User: The target is bacterial ParE: MQIKWLKKALINLEHSAEYLQEQNPQSARDFVKEVHELTELLKANPAMGRPGRVFGTRELILQKFPYIIPYRVKDNRIEILRVFPTRMNQPDFW
The starting minibinder is: NQEEEDLEDDLEVFIFDLQYGANRVIDLLKDEKLKKKAEKIALGIVKYIRKFVKKASPKIKKKALKAGKKILKKLMKEDPKIAKVIIKALKNQ

Modelled complex:
Amino acid sequence: MQIKWLKKALINLEHSAEYLQEQNPQSARDFVKEVHELTELLKANPAMGRPGRVFGTRELILQKFPYIIPYRVKDNRIEILRVFPTRMNQPDFW
Amino acid sequence: NQEEEDLEDDLEVFIFDLQYGANRVIDLLKDEKLKKKAEKIALGIVKYIRKFVKKASPKIKKKALKAGKKILKKLMKEDPKIAKVIIKALKNQ
Repeated sequence: MQIKWLKKALINLEHSAEYLQEQNPQSARDFVKEVHELTELLKANPAMGRPGRVFGTRELILQKFPYIIPYRVKDNRIEILRVFPTRMNQPDFW
Repeated sequence: NQEEEDLEDDLEVFIFDLQYGANRVIDLLKDEKLKKKAEKIALGIVKYIRKFVKKASPKIKKKALKAGKKILKKLMKEDPKIAKVIIKALKNQ
């Protein structure tokens, strides 16, 4: 099943990688690598994420970084909606 | 066209964010009756946005998206007293 990254999710990914790179460039590389690995597994197993906070969505949970990736299956494809730090009290866009 | 696809994607993410934020505020509520009412209000707003905003012209969609983001910002403040105010504000739209 194909993956579509919605624009906001790509912006989230870029901002998260930039934040991590300011802390430790190796962390930014490791973060992007884990995201890629999880999304490749998701193509073969769309139901692998836990049930999401929003009905009809699921969430990938990163193991090495405190981040989640909400997604949904729509029109026979996977749509990546956001990339969130788990410690956030609210989404960044507010 | 790419501009129209981007706008539709922005609306879908906005709807997701509205539901996510409302559910998070609702999770902070201890009163089960108020919790159920808040859930109904959040679903009503999503239904309203889907019915009217998705059919509107791109210019109106952009304006509604900006207004909706301001509403969500108020909804997402984590305070039990504020959560009750936000639920009332959602009811009056």

Model: All structures and binding outcomes here are computed predictions, with nothing measured in an assay.

User: Binder Glu12 forms a salt bridge with target Arg72. Does aspartate in place of Glu12 enhance affinity?

Model: No, predicted affinity is comparable, so the starting design remains the parent. Asp12 pairs with target Arg72 and Lys74, while binder Arg24 loses a hydrogen bond to the backbone of target Met88. Either acid seems to suit this basic patch.

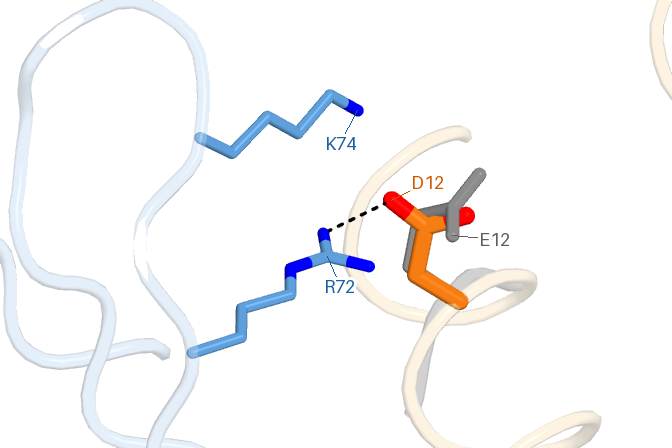
Aspartate in place of Glu12 beside Arg72 and Lys74, with the old side chain gray, the new one orange and target residues blue. Throughout, dashed lines are the polar contacts of just the one model drawn; a bond that most other predictions lack is treated as absent in the text.

User: Binder Lys73, in the third helix, grazes target Trp94. Before I order valine in place of Lys73, does it hurt binding?

Model: No, it is predicted to be essentially neutral. Valine makes no lasting target contact, so that light touch probably contributes little.

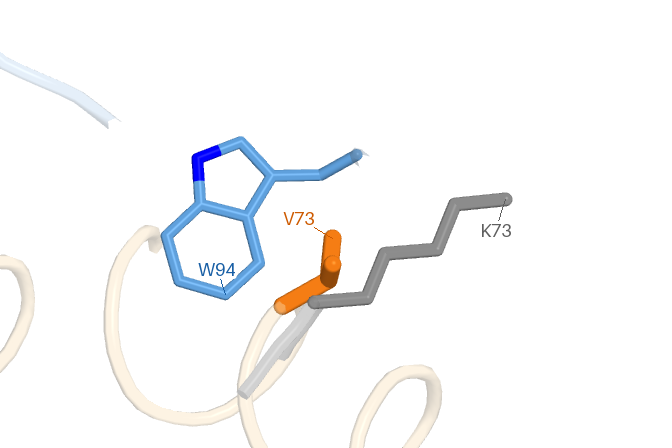
Valine in place of Lys73, with target Trp94.

User: Binder Phe16, in the first helix, nestles against target Val54, Thr57, Pro70, Leu81, Arg82 and Phe84. Is binding better with arginine in place of Phe16?

Model: No, it is predicted to be far worse, and the variant finds no reliable docking position. Burying a positive charge in a largely nonpolar pocket beside target Arg82 is likely costly.

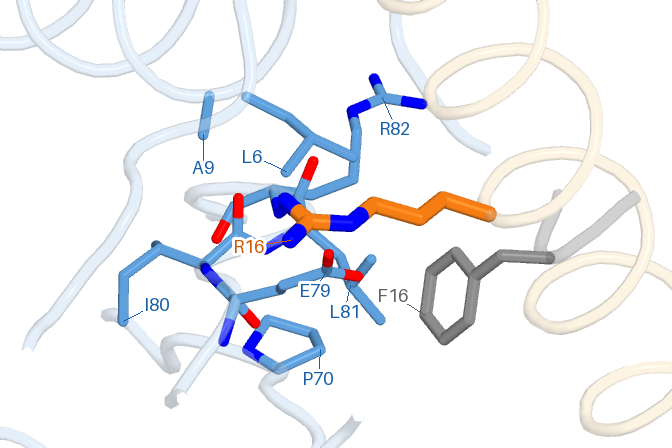
Arginine in place of Phe16, laid onto the parent's pose, near target Pro70, Leu81 and Arg82.

User: Binder Asp17 forms a salt bridge with target Arg82 and rests against Trp94. Evaluate glutamine in place of Asp17.

Model: It is predicted to underperform the parent badly, with no trustworthy placement on the target. Glutamine is longer and neutral, which suggests the charge pairing helps anchor the helix.

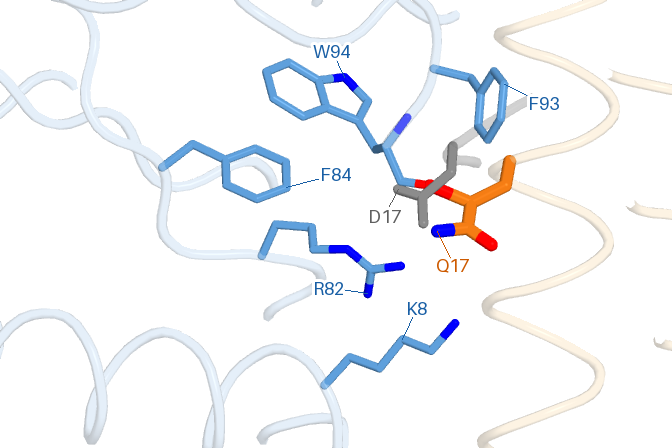
Glutamine in place of Asp17, near target Arg82, Phe84 and Trp94.

User: Binder Gly21, in the first helix, has no consistent target contact. Does alanine in place of Gly21 enhance affinity?

Model: Yes, predicted affinity is enhanced, and this variant becomes the parent. Ala21 makes no consistent contact either, though binder Lys77 now meets target Pro91. Alanine favors helices more than glycine does, so it may steady the main binding helix.

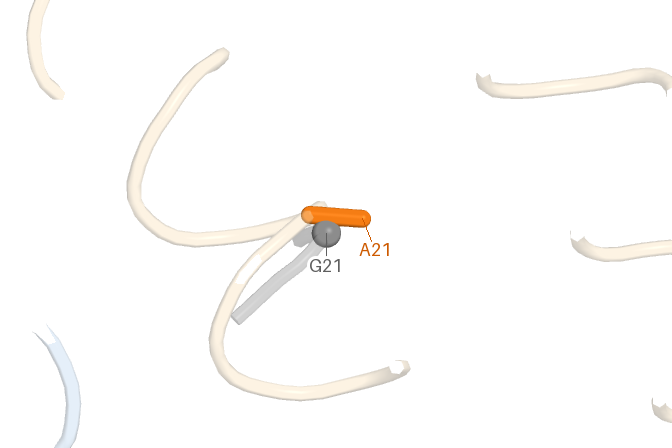
Alanine in place of Gly21, with no target residue close enough to draw.

User: Binder Arg24 lies against target Arg53, despite their like charges. Does glutamine in place of Arg24 hurt?

Model: Yes, predicted binding suffers. Gln24 still touches Arg53 and removes the like-charge pairing, so the contacts don't explain the loss.

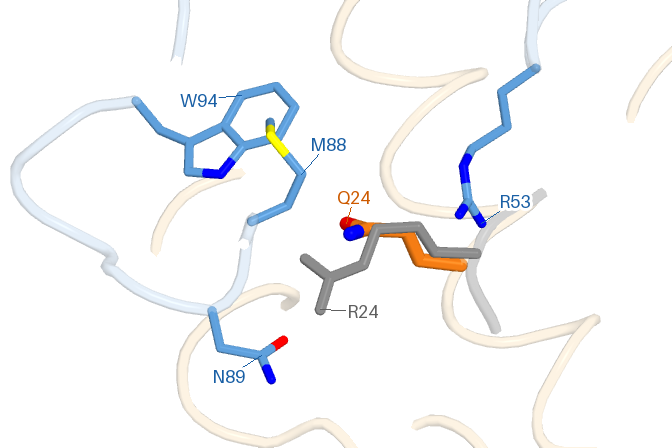
Glutamine in place of Arg24, near target Arg53, Met88 and Asn89.

User: Back to binder Phe16 in its largely nonpolar pocket. Is binding better with leucine in place of Phe16?

Model: No, the prediction is worse. Leucine keeps target Val54, Leu81 and Arg82 but loses Thr57, Pro70 and Phe84. The binder shifts, forming new salt bridges while its Asn23 and Arg24 stop packing against target Arg53. The pocket apparently needs the ring's size and shape as well as its nonpolar character.

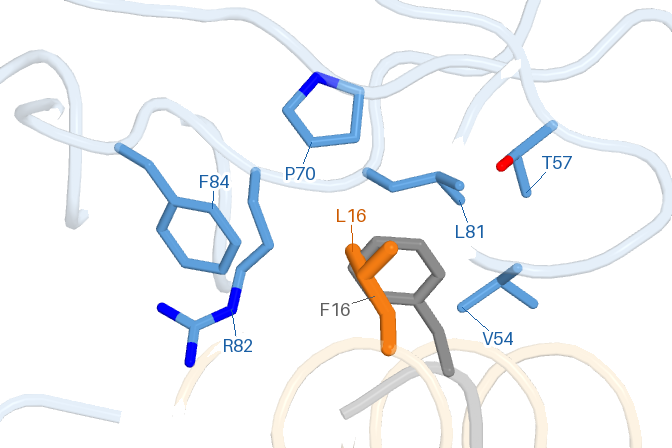
Leucine in place of Phe16, among target Val54, Thr57, Pro70, Leu81, Arg82 and Phe84.

User: Binder Tyr20 covers target Arg53, Val54, Phe84, Met88 and Trp94. How does serine in place of Tyr20 compare?

Model: It probably underperforms the parent. Serine only brushes Val54 and Trp94, and binder Arg24 loses contact with target Arg53. So small a side chain likely leaves this broad surface uncovered.

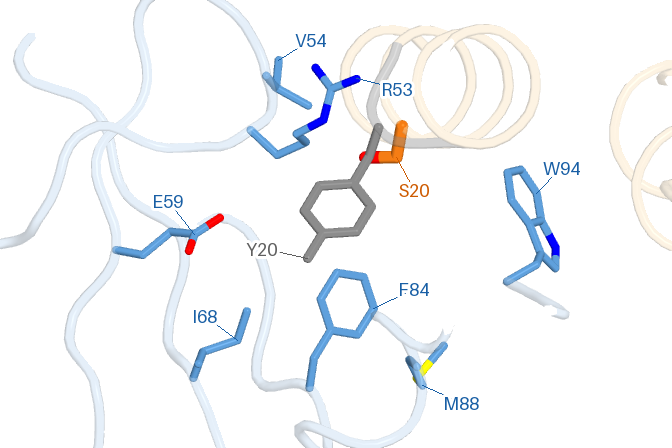
Serine in place of Tyr20, near target Arg53, Val54, Phe84 and Trp94.

User: Binder Asp17 still pairs with target Arg82 and touches Trp94. Does serine in place of Asp17 enhance affinity?

Model: No, predicted affinity is greatly diminished. Serine hydrogen bonds to Arg82 and still touches Trp94, so the missing negative charge is the likeliest cause.

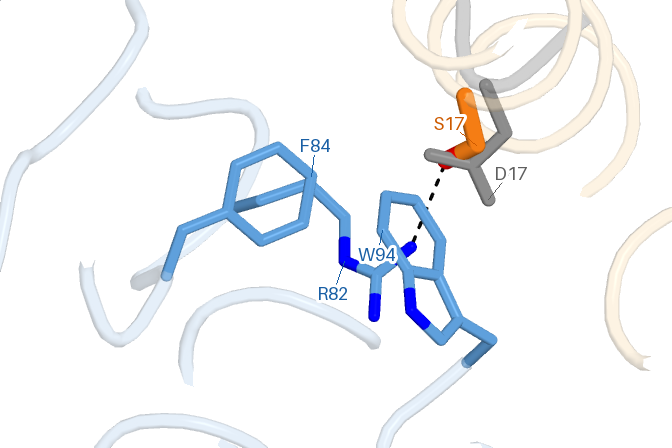
Serine in place of Asp17, with target Arg82, Phe84 and Trp94.

User: With Ala21 in the parent, does glutamine in place of Asp17, the partner of target Arg82, hurt binding?

Model: Yes, predicted binding suffers severely, and again no dependable pose emerges. Whatever Ala21 contributes, it does not seem to make up for the salt bridge.

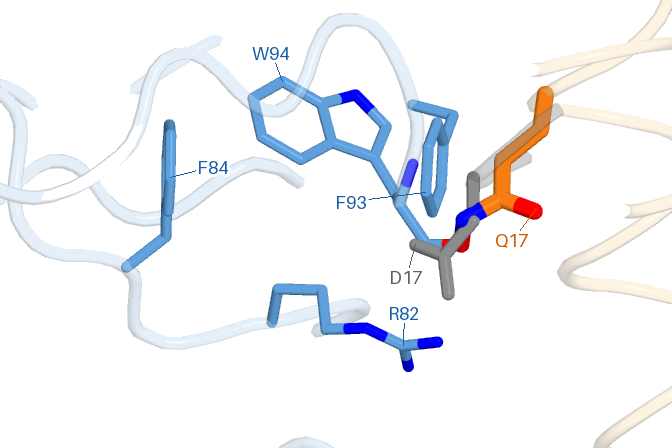
Glutamine in place of Asp17, near target Arg82, Phe93 and Trp94.

User: Binder Met76, in the third helix, leans on target Trp94. Is binding better with phenylalanine in place of Met76?

Model: No, it is predicted to be about the same. Phenylalanine meets the same tryptophan, and either nonpolar side chain appears adequate.

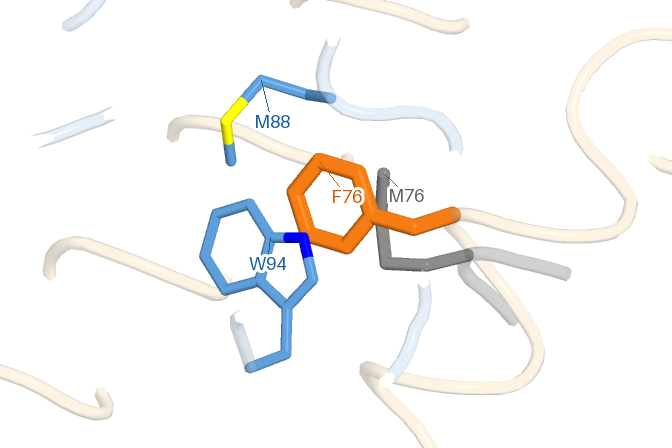
Phenylalanine in place of Met76, with target Met88 and Trp94.

User: Binder Lys73 lightly touches target Pro91 and Trp94. Evaluate tryptophan in place of Lys73.

Model: It probably underperforms the parent. Trp73 only skims target Asp92. Binder Leu72 gains target Trp94, but binder Tyr20 and Lys77 lose target Met88 and Pro91, respectively. Since valine is tolerated, the bulky ring may be disturbing the target's tail.

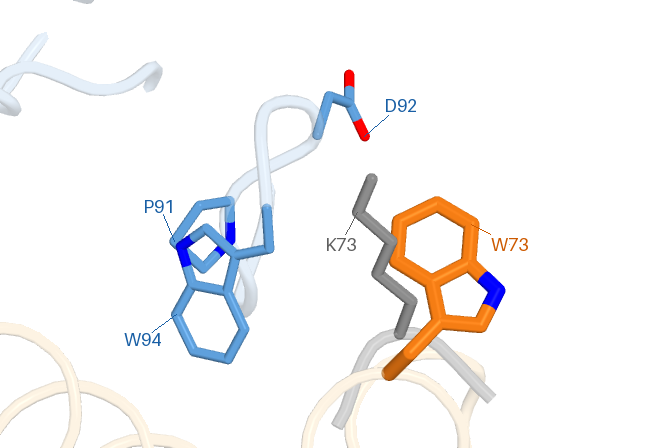
Tryptophan in place of Lys73, near target Pro91, Asp92 and Trp94.

User: Binder Gln19 sits against target Val54. Does lysine in place of Gln19 enhance affinity?

Model: No, predicted affinity is diminished. Lysine keeps Val54, while binder Tyr20 loses target Met88. An extra positive charge may be unwelcome on this arginine-rich face, though no direct repulsion appears.

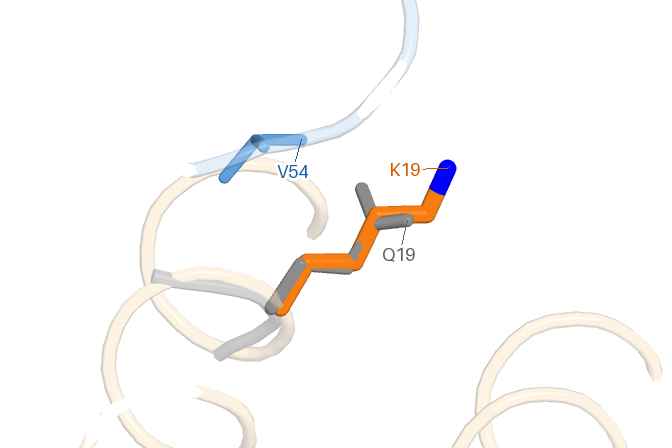
Lysine in place of Gln19, with target Val54.

User: Binder Asn23 touches target Arg53 and hydrogen bonds to its backbone. Before I order alanine in place of Asn23, does it hurt?

Model: No, the predicted effect is essentially neutral. Alanine still touches Arg53, and binder Lys77 loses target Pro91. The hydrogen bond looks dispensable, or perhaps alanine's helix preference offsets its loss.

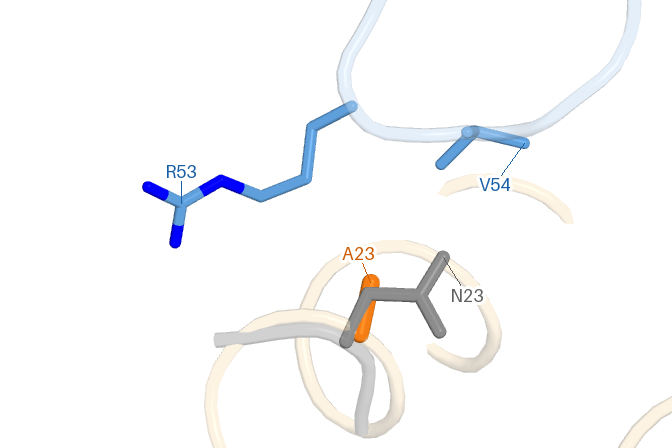
Alanine in place of Asn23, with target Arg53 and Val54.

User: Binder Tyr20 still spans target Arg53, Val54, Phe84, Met88 and Trp94. Is binding better with tryptophan in place of Tyr20?

Model: No, the prediction is about the same, so tyrosine stays. Tryptophan trades Met88 for target Glu59 and Ile68 and keeps the rest. Either large aromatic seems to cover the surface well enough.

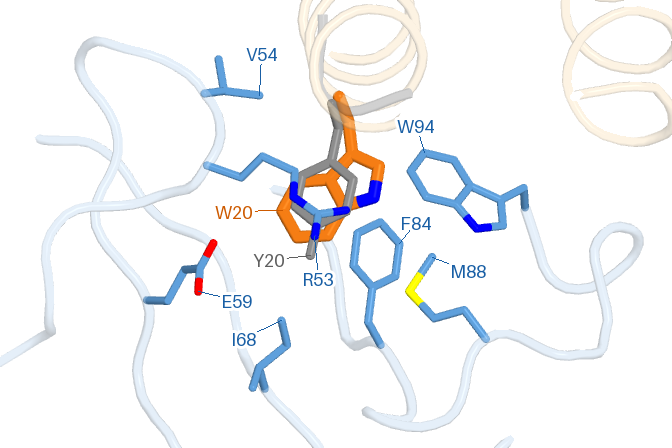
Tryptophan in place of Tyr20, near target Arg53, Val54, Glu59, Ile68 and Phe84.

User: Binder Arg50, in the second helix, sits close to target Arg72, another positive charge. Evaluate tryptophan in place of Arg50.

Model: It is predicted to outperform the parent by a wide margin, and becomes the new parent. Trp50 has no stable target contact, but the pose shifts. Binder Glu12 gains a salt bridge with target Lys74, binder Asp17 swaps target Trp94 for Phe93, and binder Tyr20 leaves target Met88 and Trp94. Relief of repulsion is a plausible reason, although an effect of tryptophan on the binder's own packing cannot be excluded.

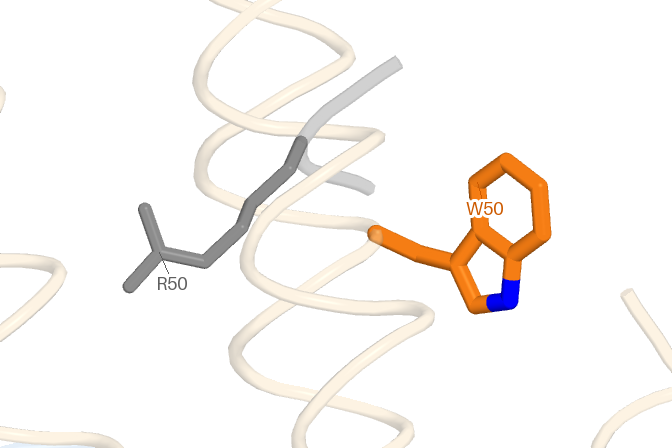
Tryptophan in place of Arg50, with the old binder laid onto the new pose and no target residue close enough to draw.

User: Binder Asp17 now pairs with target Arg82 and touches Phe93. Does glutamine in place of Asp17 enhance affinity in this parent?

Model: No, predicted affinity is greatly diminished. This time glutamine hydrogen bonds to Arg82, but it loses Phe93. As with serine, a neutral partner seems a poor substitute for the acid.

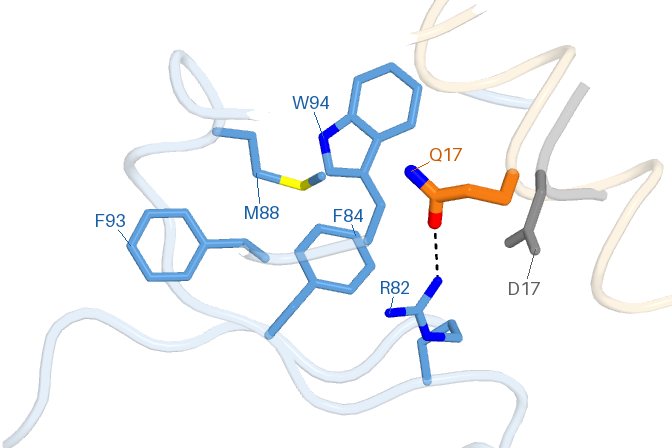
Glutamine in place of Asp17, near target Arg82, Phe84 and Phe93.

User: Binder Glu78, in the third helix, makes no regular target contact. Does glutamine in place of Glu78 hurt?

Model: No, it is essentially neutral in the prediction. Gln78 also stays clear of the target, so this charge probably matters little.

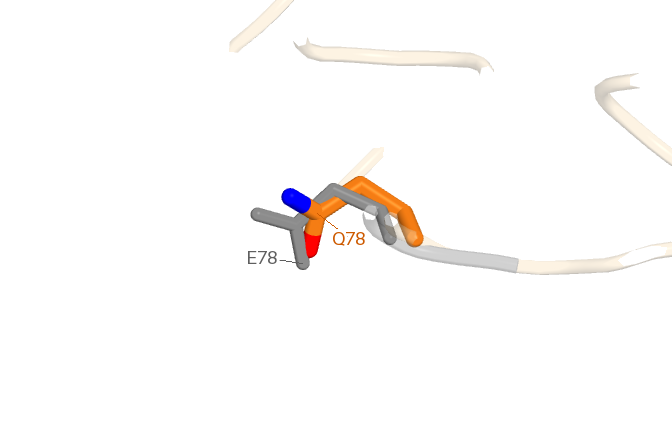
Glutamine in place of Glu78, with no target residue close enough to draw.

User: Binder Tyr20 now rests on target Arg53, Val54 and Phe84. Is binding better with methionine in place of Tyr20?

Model: No, predicted binding is worse. Methionine keeps Val54 and Phe84 but loses Arg53, which also loses its packing with binder Asn23 and Arg24 and its salt bridge with binder Asp27. An aromatic ring may hold that arginine where these neighbors can reach it.

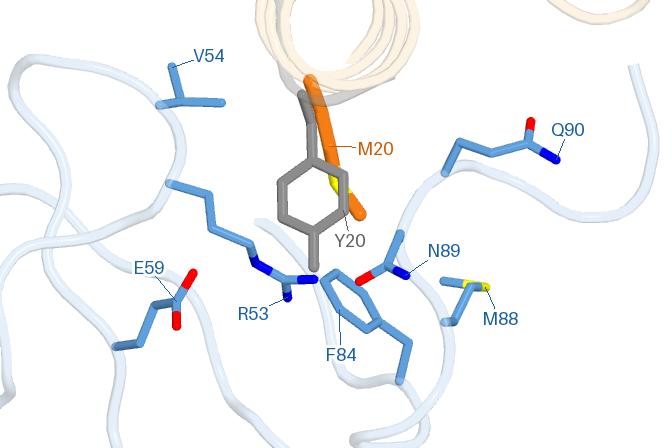
Methionine in place of Tyr20, near target Arg53, Val54 and Phe84.

User: Which design is best overall, and what does ParE want from a binder?

Model: The best carries alanine in place of Gly21 and tryptophan in place of Arg50, and is predicted to bind far better than the start: NQEEEDLEDDLEVFIFDLQYAANRVIDLLKDEKLKKKAEKIALGIVKYIWKFVKKASPKIKKKALKAGKKILKKLMKEDPKIAKVIIKALKNQ

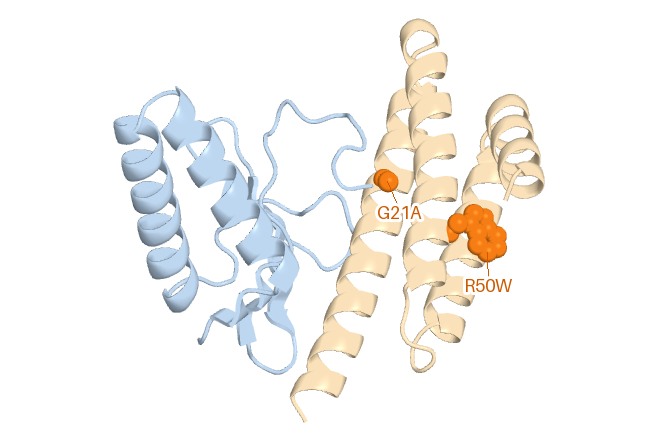
The final complex, with the target pale blue, the binder pale orange and the changed side chains as orange spheres.

The predictions favor an interface carried by the binder's first helix. It needs phenylalanine at 16 in the pocket around target Pro70, Leu81 and Phe84, aspartate at 17 against target Arg82, and tyrosine or tryptophan at 20 over target Arg53 and Val54. Either acid works at 12, facing target Arg72 and Lys74. Gln19 and Arg24 are worth keeping, and alanine is favored over glycine at 21, where it touches target Trp94 in the final model. Tryptophan is favored over arginine at 50, possibly because it removes a positive charge near target Arg72.

Binder positions 23, 76 and 78 tolerate the changes tried. The predictions argue against arginine or leucine at 16, a neutral residue at 17, lysine at 19, a nonaromatic side chain at 20, and a bulky tryptophan at 73.